Student: What is the target, and where is its site?

Tutor: It is a bacterial ribosomal protein, or possibly one domain of it. The site is mostly helical, with adjoining loops. All structures and binding outcomes here come from computational prediction, not measurement.

Student: Here is the target: MHVRVTKSEQQVSGLRQARVGSRKPHRNLVAWQIAMDLASSVYRVTAAFPKEEIYGLVSQMRRAAVSVSSNIAEGAADRTAQQFVNFLSNAIGSLNELDTQLELALRLCYLSQEDYNRLQSTVDECLAVAYGLKKSLRLKGLTSKGSLGGPKHA

And here is the starting minibinder, the running best for now: MDEKERAAEKILELVEENIDDWSDEELEAVISALSSLAEAYAEEKGAKYELRSALSLVQYEYLQRQRQ

A model of the two together, with the target as the first chain:
């Protein structure tokens, strides 16, 4: 079993770009790649949680983490930027849920302070990137499609 | 710290202002440049996050153009 818990962003980015998922365009989005890394980290740390939490906090945290990357992937599959904004909003909601669950896990002593800080930093990155992308898409009004400028090149 | 994050914010603004005018080749070059810059700022969380937000925007625009 190979677990890629800590890979350089360069390695991950290069692998996905080299394979160019023309059928799966979300794989080329750094937002999706970061969300997948977050989900992997959540699975890794929750594996050490008490057994009585398997159907409690472990299940809840893993579902929230998977929901982030799943919403980004589903949004990237849509043809309209407005639908992507909607899916990004769902991803942000799941990130806020996960943020709360991480702090609860820290308070219950299921996470070390070091693991909590690392995961919190990754959640913050996902939030910033997802929110930034959502904000930019709303400001630019659905990509501008190029129709406003017309043919500019001969 | 403040200067690097501020620079990243200005880069995002430039991307937002110019992305419609860039060719597909220019989008590819900007993706590569933003990826490298975000790695260079790996320890500067504010700047890194802004640069990755810009990177996601350019990647999404490139994707949309390939689907047209």
């Amino acid at each position: 079993m190979h677990v890629r818990v800590t890979k350089s962003e360069q390695q991950v980015s290069g692998l996905r770009q080299a394979r160019v998922g023309s059928r799966k365009p979300h794989r080329n989005l750094v937002a999706w790649q970061i969300a997948m890394d977050l989900a992997s980290s959540v699975y890794r740390v929750t594996a050490a949680f008490p057994k009585e939490e398997i159907y409690g906090l472990v299940s809840q945290m893993r579902r929230a983490a998977v929901s982030v990357s799943s919403n980004i992937a589903e949004g990237a599959a849509d043809r309209t930027a407005q639908q992507f904004v909607n899916f990004l909003s769902n991803a942000i909601g799941s990130l806020n849920e996960l943020d709360t669950q991480l702090e609860l896990a820290l308070r219950l002593c299921y996470l070390s302070q070091e693991d909590y800080n690392r995961l919190q930093s990754t959640v913050d990155e996902c939030l910033a990137v997802a929110y930034g992308l959502k904000k930019s898409l709303r400001l630019k009004g659905l990509t501008s499609k190029g129709s406003l400028g017309g043919p500019k090149h001969a | 710290m403040d200067e690097k994050e501020r620079a990243a914010e200005k880069i995002l603004e430039l991307v937002e202002e110019n992305i419609d005018d860039w060719s597909d080749e220019e989008l590819e070059a900007v993706i590569s440049a933003l990826s490298s810059l975000a790695e260079a700022y790996a320890e500067e969380k504010g700047a890194k996050y802004e640069l990755r937000s810009a990177l996601s925007l350019v990647q999404y625009e490139y994707l949309q153009r390939q689907r047209q």

Would the Y49->D/R67->D mutant bind less well than the running best?

Tutor: Yes, it is predicted to bind less well. Binder Y49 hydrogen-bonds to target S121, whereas aspartate loses those bonds and brings negative charge near target E125. Binder D67 gives up arginine's contacts with target A76, A77 and D78, and the pose shifts. Either replacement could be responsible.

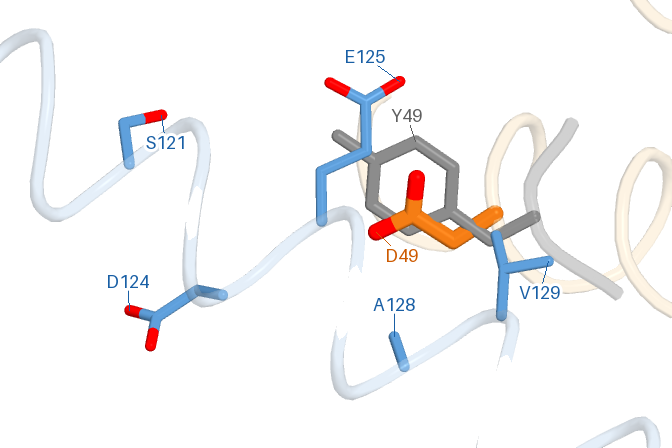
Y49->D near target S121 and E125, with the old side chain gray, the new orange and target residues blue. The close-ups each come from a single predicted structure, whose polar contacts are dashed; the discussion ignores those that don't recur across predictions.

Student: Does D21->Y/E39->Y/K45->R make a weaker binder?

Tutor: Yes, weaker in the prediction. Neither binder position 21 nor 39 steadily touches the target, before or after. Arginine at 45 loses lysine's hydrogen bond to target S121, which may contribute.

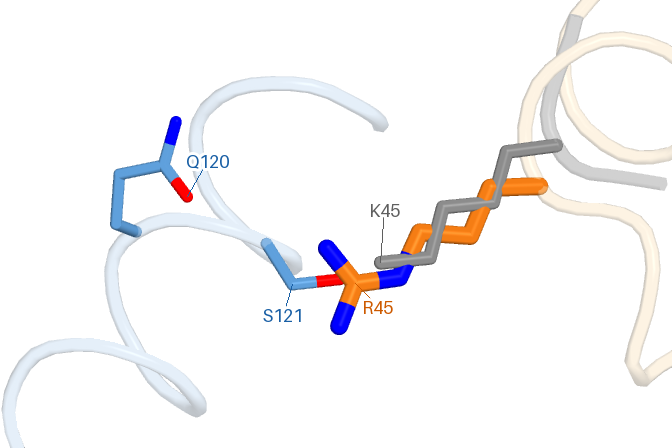
K45->R beside target Q120 and S121.

Student: True or false: L12->F/K48->H/R52->W changes binding very little.

Tutor: False; predicted binding deteriorates sharply, and no reliable pose emerges. Binder K48 and R52, on helix 3, both form salt bridges with target E125. Removing their charges plausibly hurts, though the three replacements cannot be separated.

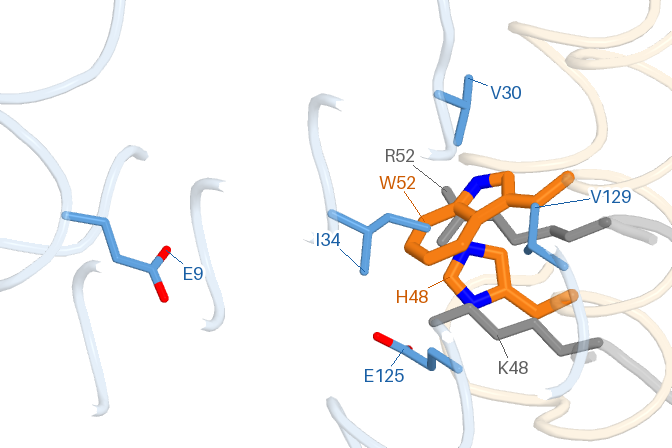
R52->W and K48->H near target V30, I34 and E125.

Student: Would Q59->H/E61->L/R67->E bind less well?

Tutor: Yes, far less well by prediction, with the binder's placement uncertain. Binder Q59 normally hydrogen-bonds to the backbone of target N28 and V30, and R67 lies against target D78, which might repel a glutamate.

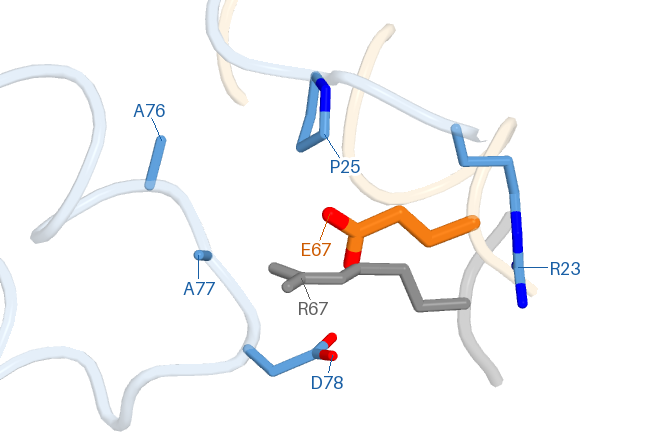
R67->E near target A76, A77 and D78.

Student: Can you tell me whether S32->E/Y60->W weakens binding?

Tutor: It is predicted to strengthen it, and becomes the running best. Tryptophan keeps tyrosine's packing against target A81, F84 and L137 and also reaches A76 and T80. The larger ring probably fills this hydrophobic patch better, although binder E32, away from the target, could help indirectly.

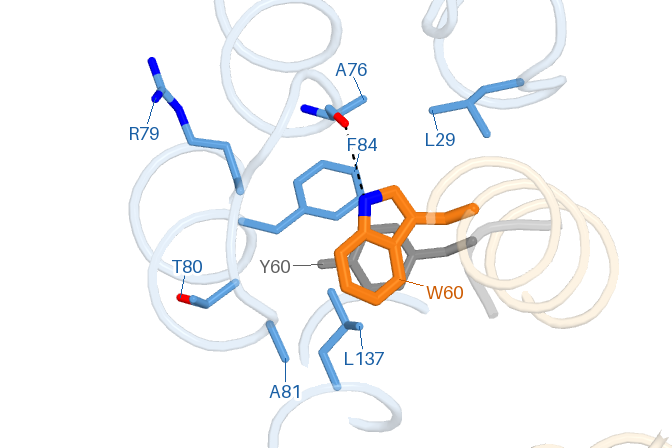
Y60->W among target A76, A81, F84 and L137.

Student: True or false: S56->D/L57->F makes little difference.

Tutor: False; modelled binding improves, and both are carried forward. Binder D56 hydrogen-bonds to the backbone of target V30 as well as A31, where serine reached only A31. A carboxylate suits exposed backbone amides at the start of a helix. Binder F57 retains leucine's packing on target L133, S136 and L137 and extends to K140.

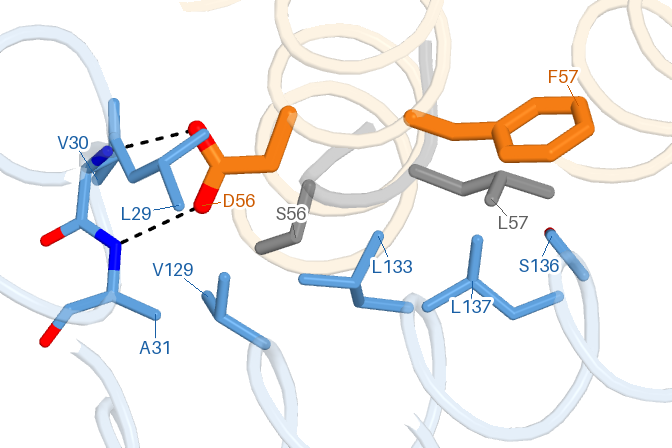
S56->D and L57->F near target V30, A31, L133 and L137.

Student: Would D20->W/D56->A bind less well than the running best?

Tutor: Yes, that is the prediction. Alanine cannot make aspartate's hydrogen bonds to target V30 and A31. On binder helix 1, position 20 trades a salt bridge with target K140 for packing on P151. Both polar losses may matter.

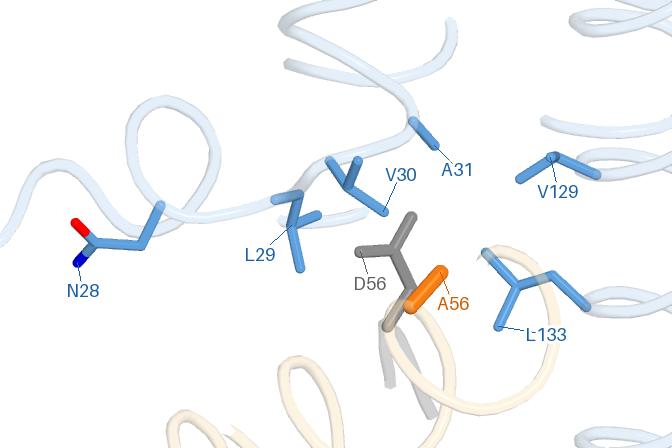
D56->A beside target V30, A31 and L133.

Student: Is S53->N/L55->M a weaker binder?

Tutor: Yes, much weaker as computed. Binder S53 sits against target V129 and G132. Asparagine gains backbone hydrogen bonds to target G132 and L133 but leaves V129, while binder M55, like leucine, only grazes target V30. The contacts don't explain so large a drop, though space beside the glycine may be tight.

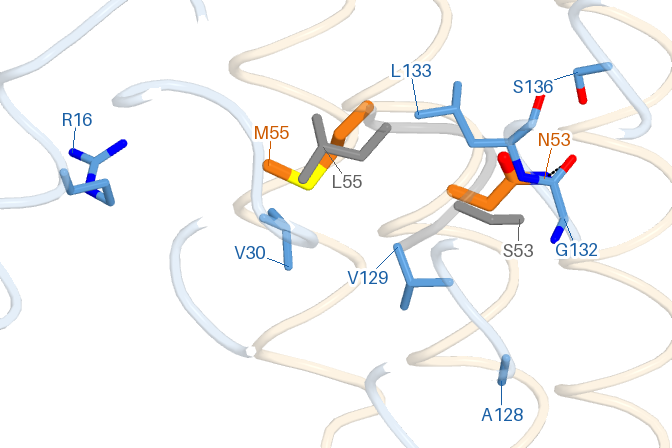
S53->N and L55->M near target V30, V129 and G132.

Student: True or false: Y49->D/S53->A/L63->M changes binding very little.

Tutor: True, as predicted, so the running best stays. Binder A53 packs on target V129 and G132 just as serine does, and M63 keeps leucine's contact with target P25. Binder D49 again approaches target E125, so that like charge is evidently tolerable in this combination.

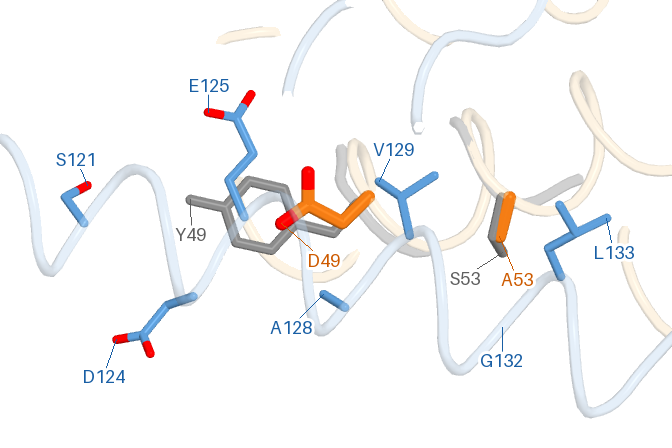
Y49->D and S53->A near target E125, V129 and G132.

Student: Would Y49->R/L63->E bind less well?

Tutor: No, about as well in the model, and it is not kept. Binder R49 gains a salt bridge to target E125 while binder R52 loses its own, perhaps a mere exchange. Binder E63 pairs with target R23 and hydrogen-bonds to N28, without net benefit for this mutant.

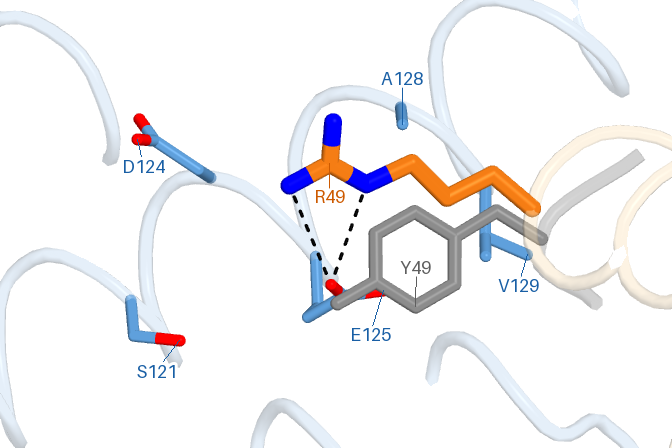
Y49->R beside target D124, E125 and A128.

Student: Might D21->L/F57->S weaken the binder?

Tutor: Yes, predicted binding is far weaker. Serine hydrogen-bonds to target S136 but abandons phenylalanine's packing on L133, L137 and K140, and binder E16 loses its hold on target S136. With binder position 21 still out of contact, lost hydrophobic burial seems the likeliest cause.

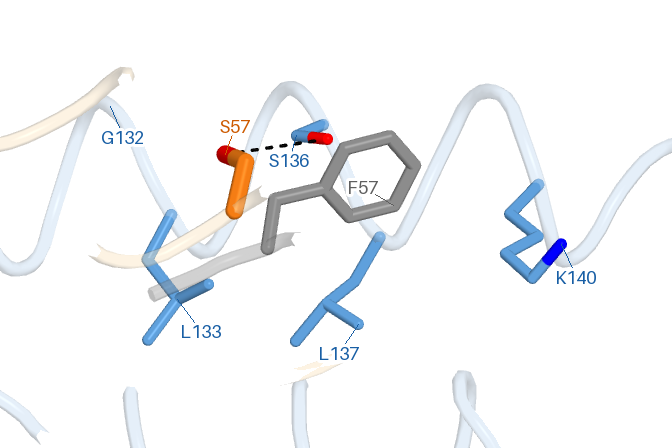
F57->S near target L133, S136, L137 and K140.

Student: True or false: E16->D/L55->F leaves binding much the same.

Tutor: True in the prediction, and neither is carried forward. Binder D16 preserves glutamate's hydrogen bond to target S136 and touches L139, while binder F55 rests more fully on target V30. Extra contact need not bring a gain.

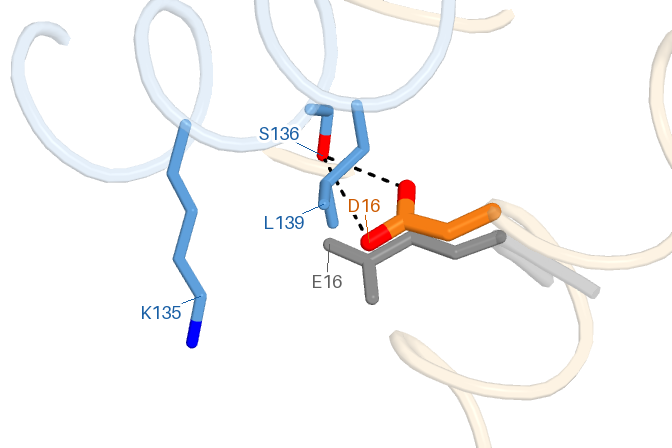
E16->D beside target K135, S136 and L139.

Student: Would I31->N/S53->R bind less well?

Tutor: Yes, it is expected to bind far less well. Binder R53 hydrogen-bonds to the backbone of target G132 but loses V129 and brings positive charge near K135. Binder N31 newly touches target L15, yet removing an isoleucine from helix 2 might also disturb the binder's fold.

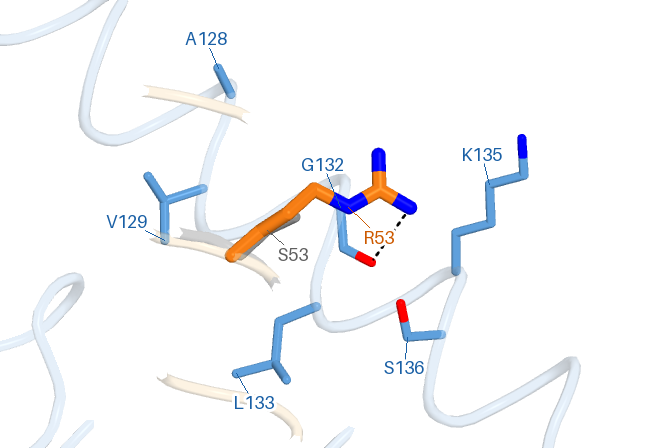
S53->R near target V129, G132 and K135.

Student: I wonder whether D2->S/L12->K/L63->N makes a weaker binder.

Tutor: Not weaker; stronger by prediction, and it becomes the running best. Binder K12 hydrogen-bonds to the backbone of target G132, where leucine only brushed S136. Binder N63 still packs on target P25 and adds hydrogen bonds to its backbone and to N28. Binder S2 makes no lasting contact. The new bonds may help, but no single replacement can be credited.

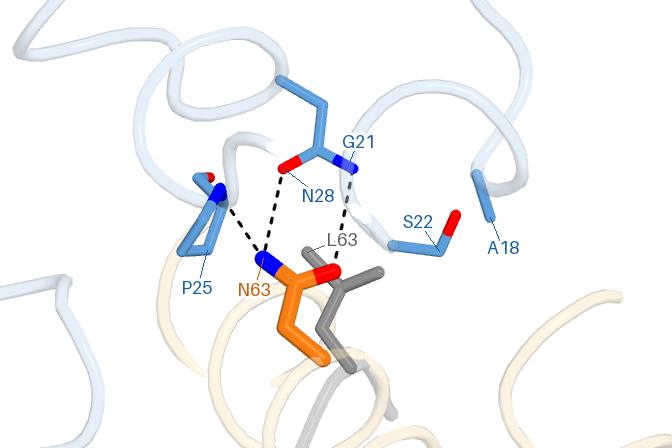
L63->N beside target P25 and N28.

Student: True or false: R52->L/S53->F changes binding very little.

Tutor: False; computed binding deteriorates. Binder L52 keeps arginine's packing on target V30 and V129 but loses the salt bridge to E125. Binder F53 adds contact with target L133, yet the pose shifts and binder K12 loses its hydrogen bond, suggesting crowding.

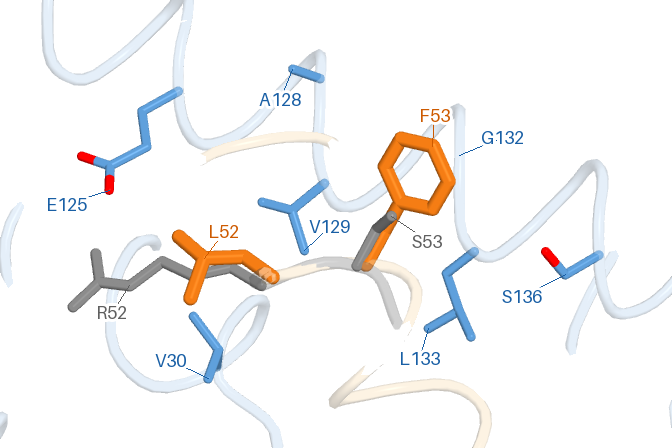
S53->F and R52->L near target E125, V129 and G132.

Student: Would Y49->H/F57->W bind less well?

Tutor: Yes, less well in the model. Histidine packs on target E125 and A128 as tyrosine does. Tryptophan keeps target S136 and K140 but loses L133 and L137, and binder K12 and E16 lose their hydrogen bonds. The ring may be too large for this spot.

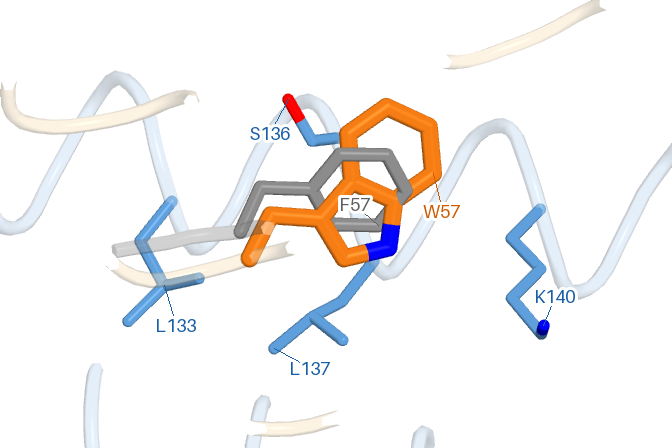
F57->W near target L133, S136, L137 and K140.

Student: Does Y49->K/Q59->M/N63->Q make a weaker binder?

Tutor: Not weaker, just equivalent as predicted, so the running best stands. Binder Q63 reproduces asparagine's hydrogen bonds to target P25 and N28, and M59 packs on target N28 and L29 like glutamine. Binder K49 keeps contact with target A128 but not E125.

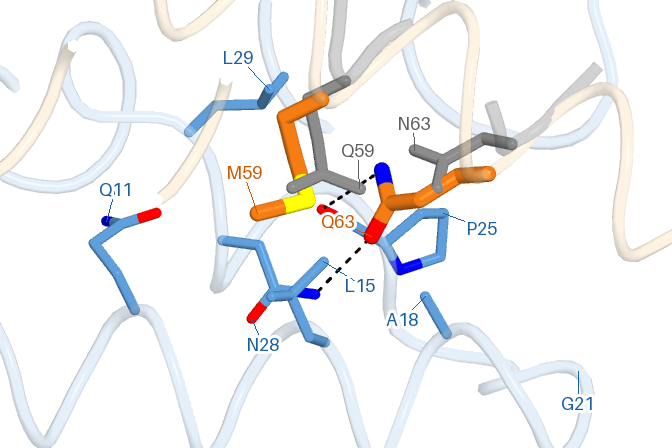
N63->Q and Q59->M near target P25, N28 and L29.

Student: Which design is best overall?

Tutor: The one carrying D2->S/L12->K/S32->E/S56->D/L57->F/Y60->W/L63->N. It is predicted to bind far better than the start, with a confidently modelled interface: MSEKERAAEKIKELVEENIDDWSDEELEAVIEALSSLAEAYAEEKGAKYELRSALDFVQWEYNQRQRQ

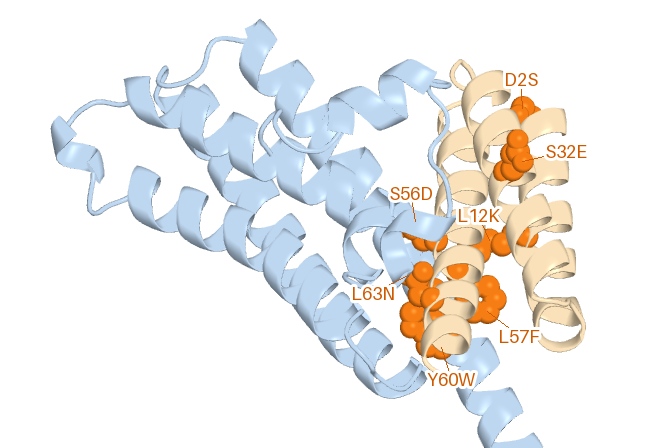
The final complex, target pale blue and binder pale orange, with side chains that differ from the start as orange spheres.

Student: What does this target want from a binder?

Tutor: The predictions favor an interface carried by binder helix 3, though replacements came in groups, so individual roles are inferred. At its center they favor tryptophan at 60 against target A81, F84 and L137, phenylalanine at 57 over target L133 and L137, and aspartate at 56 for the backbone of target V30 and A31. Binder position 53 does best small, as serine or alanine, against target V129 and G132.

Around that, they favor positive side chains at binder 48 and 52 facing target E125, arginine at 67 by target D78, and an amide at 63 for target P25 and N28. From helix 1, binder K12, E16 and D20 meet target G132, S136 and K140 respectively. Binder positions 49 and 55 seem more forgiving.

The predictions argue against enlarging binder position 53, putting serine or tryptophan at 57, removing the carboxylate at 56, neutralizing 48 and 52, or making 67 acidic.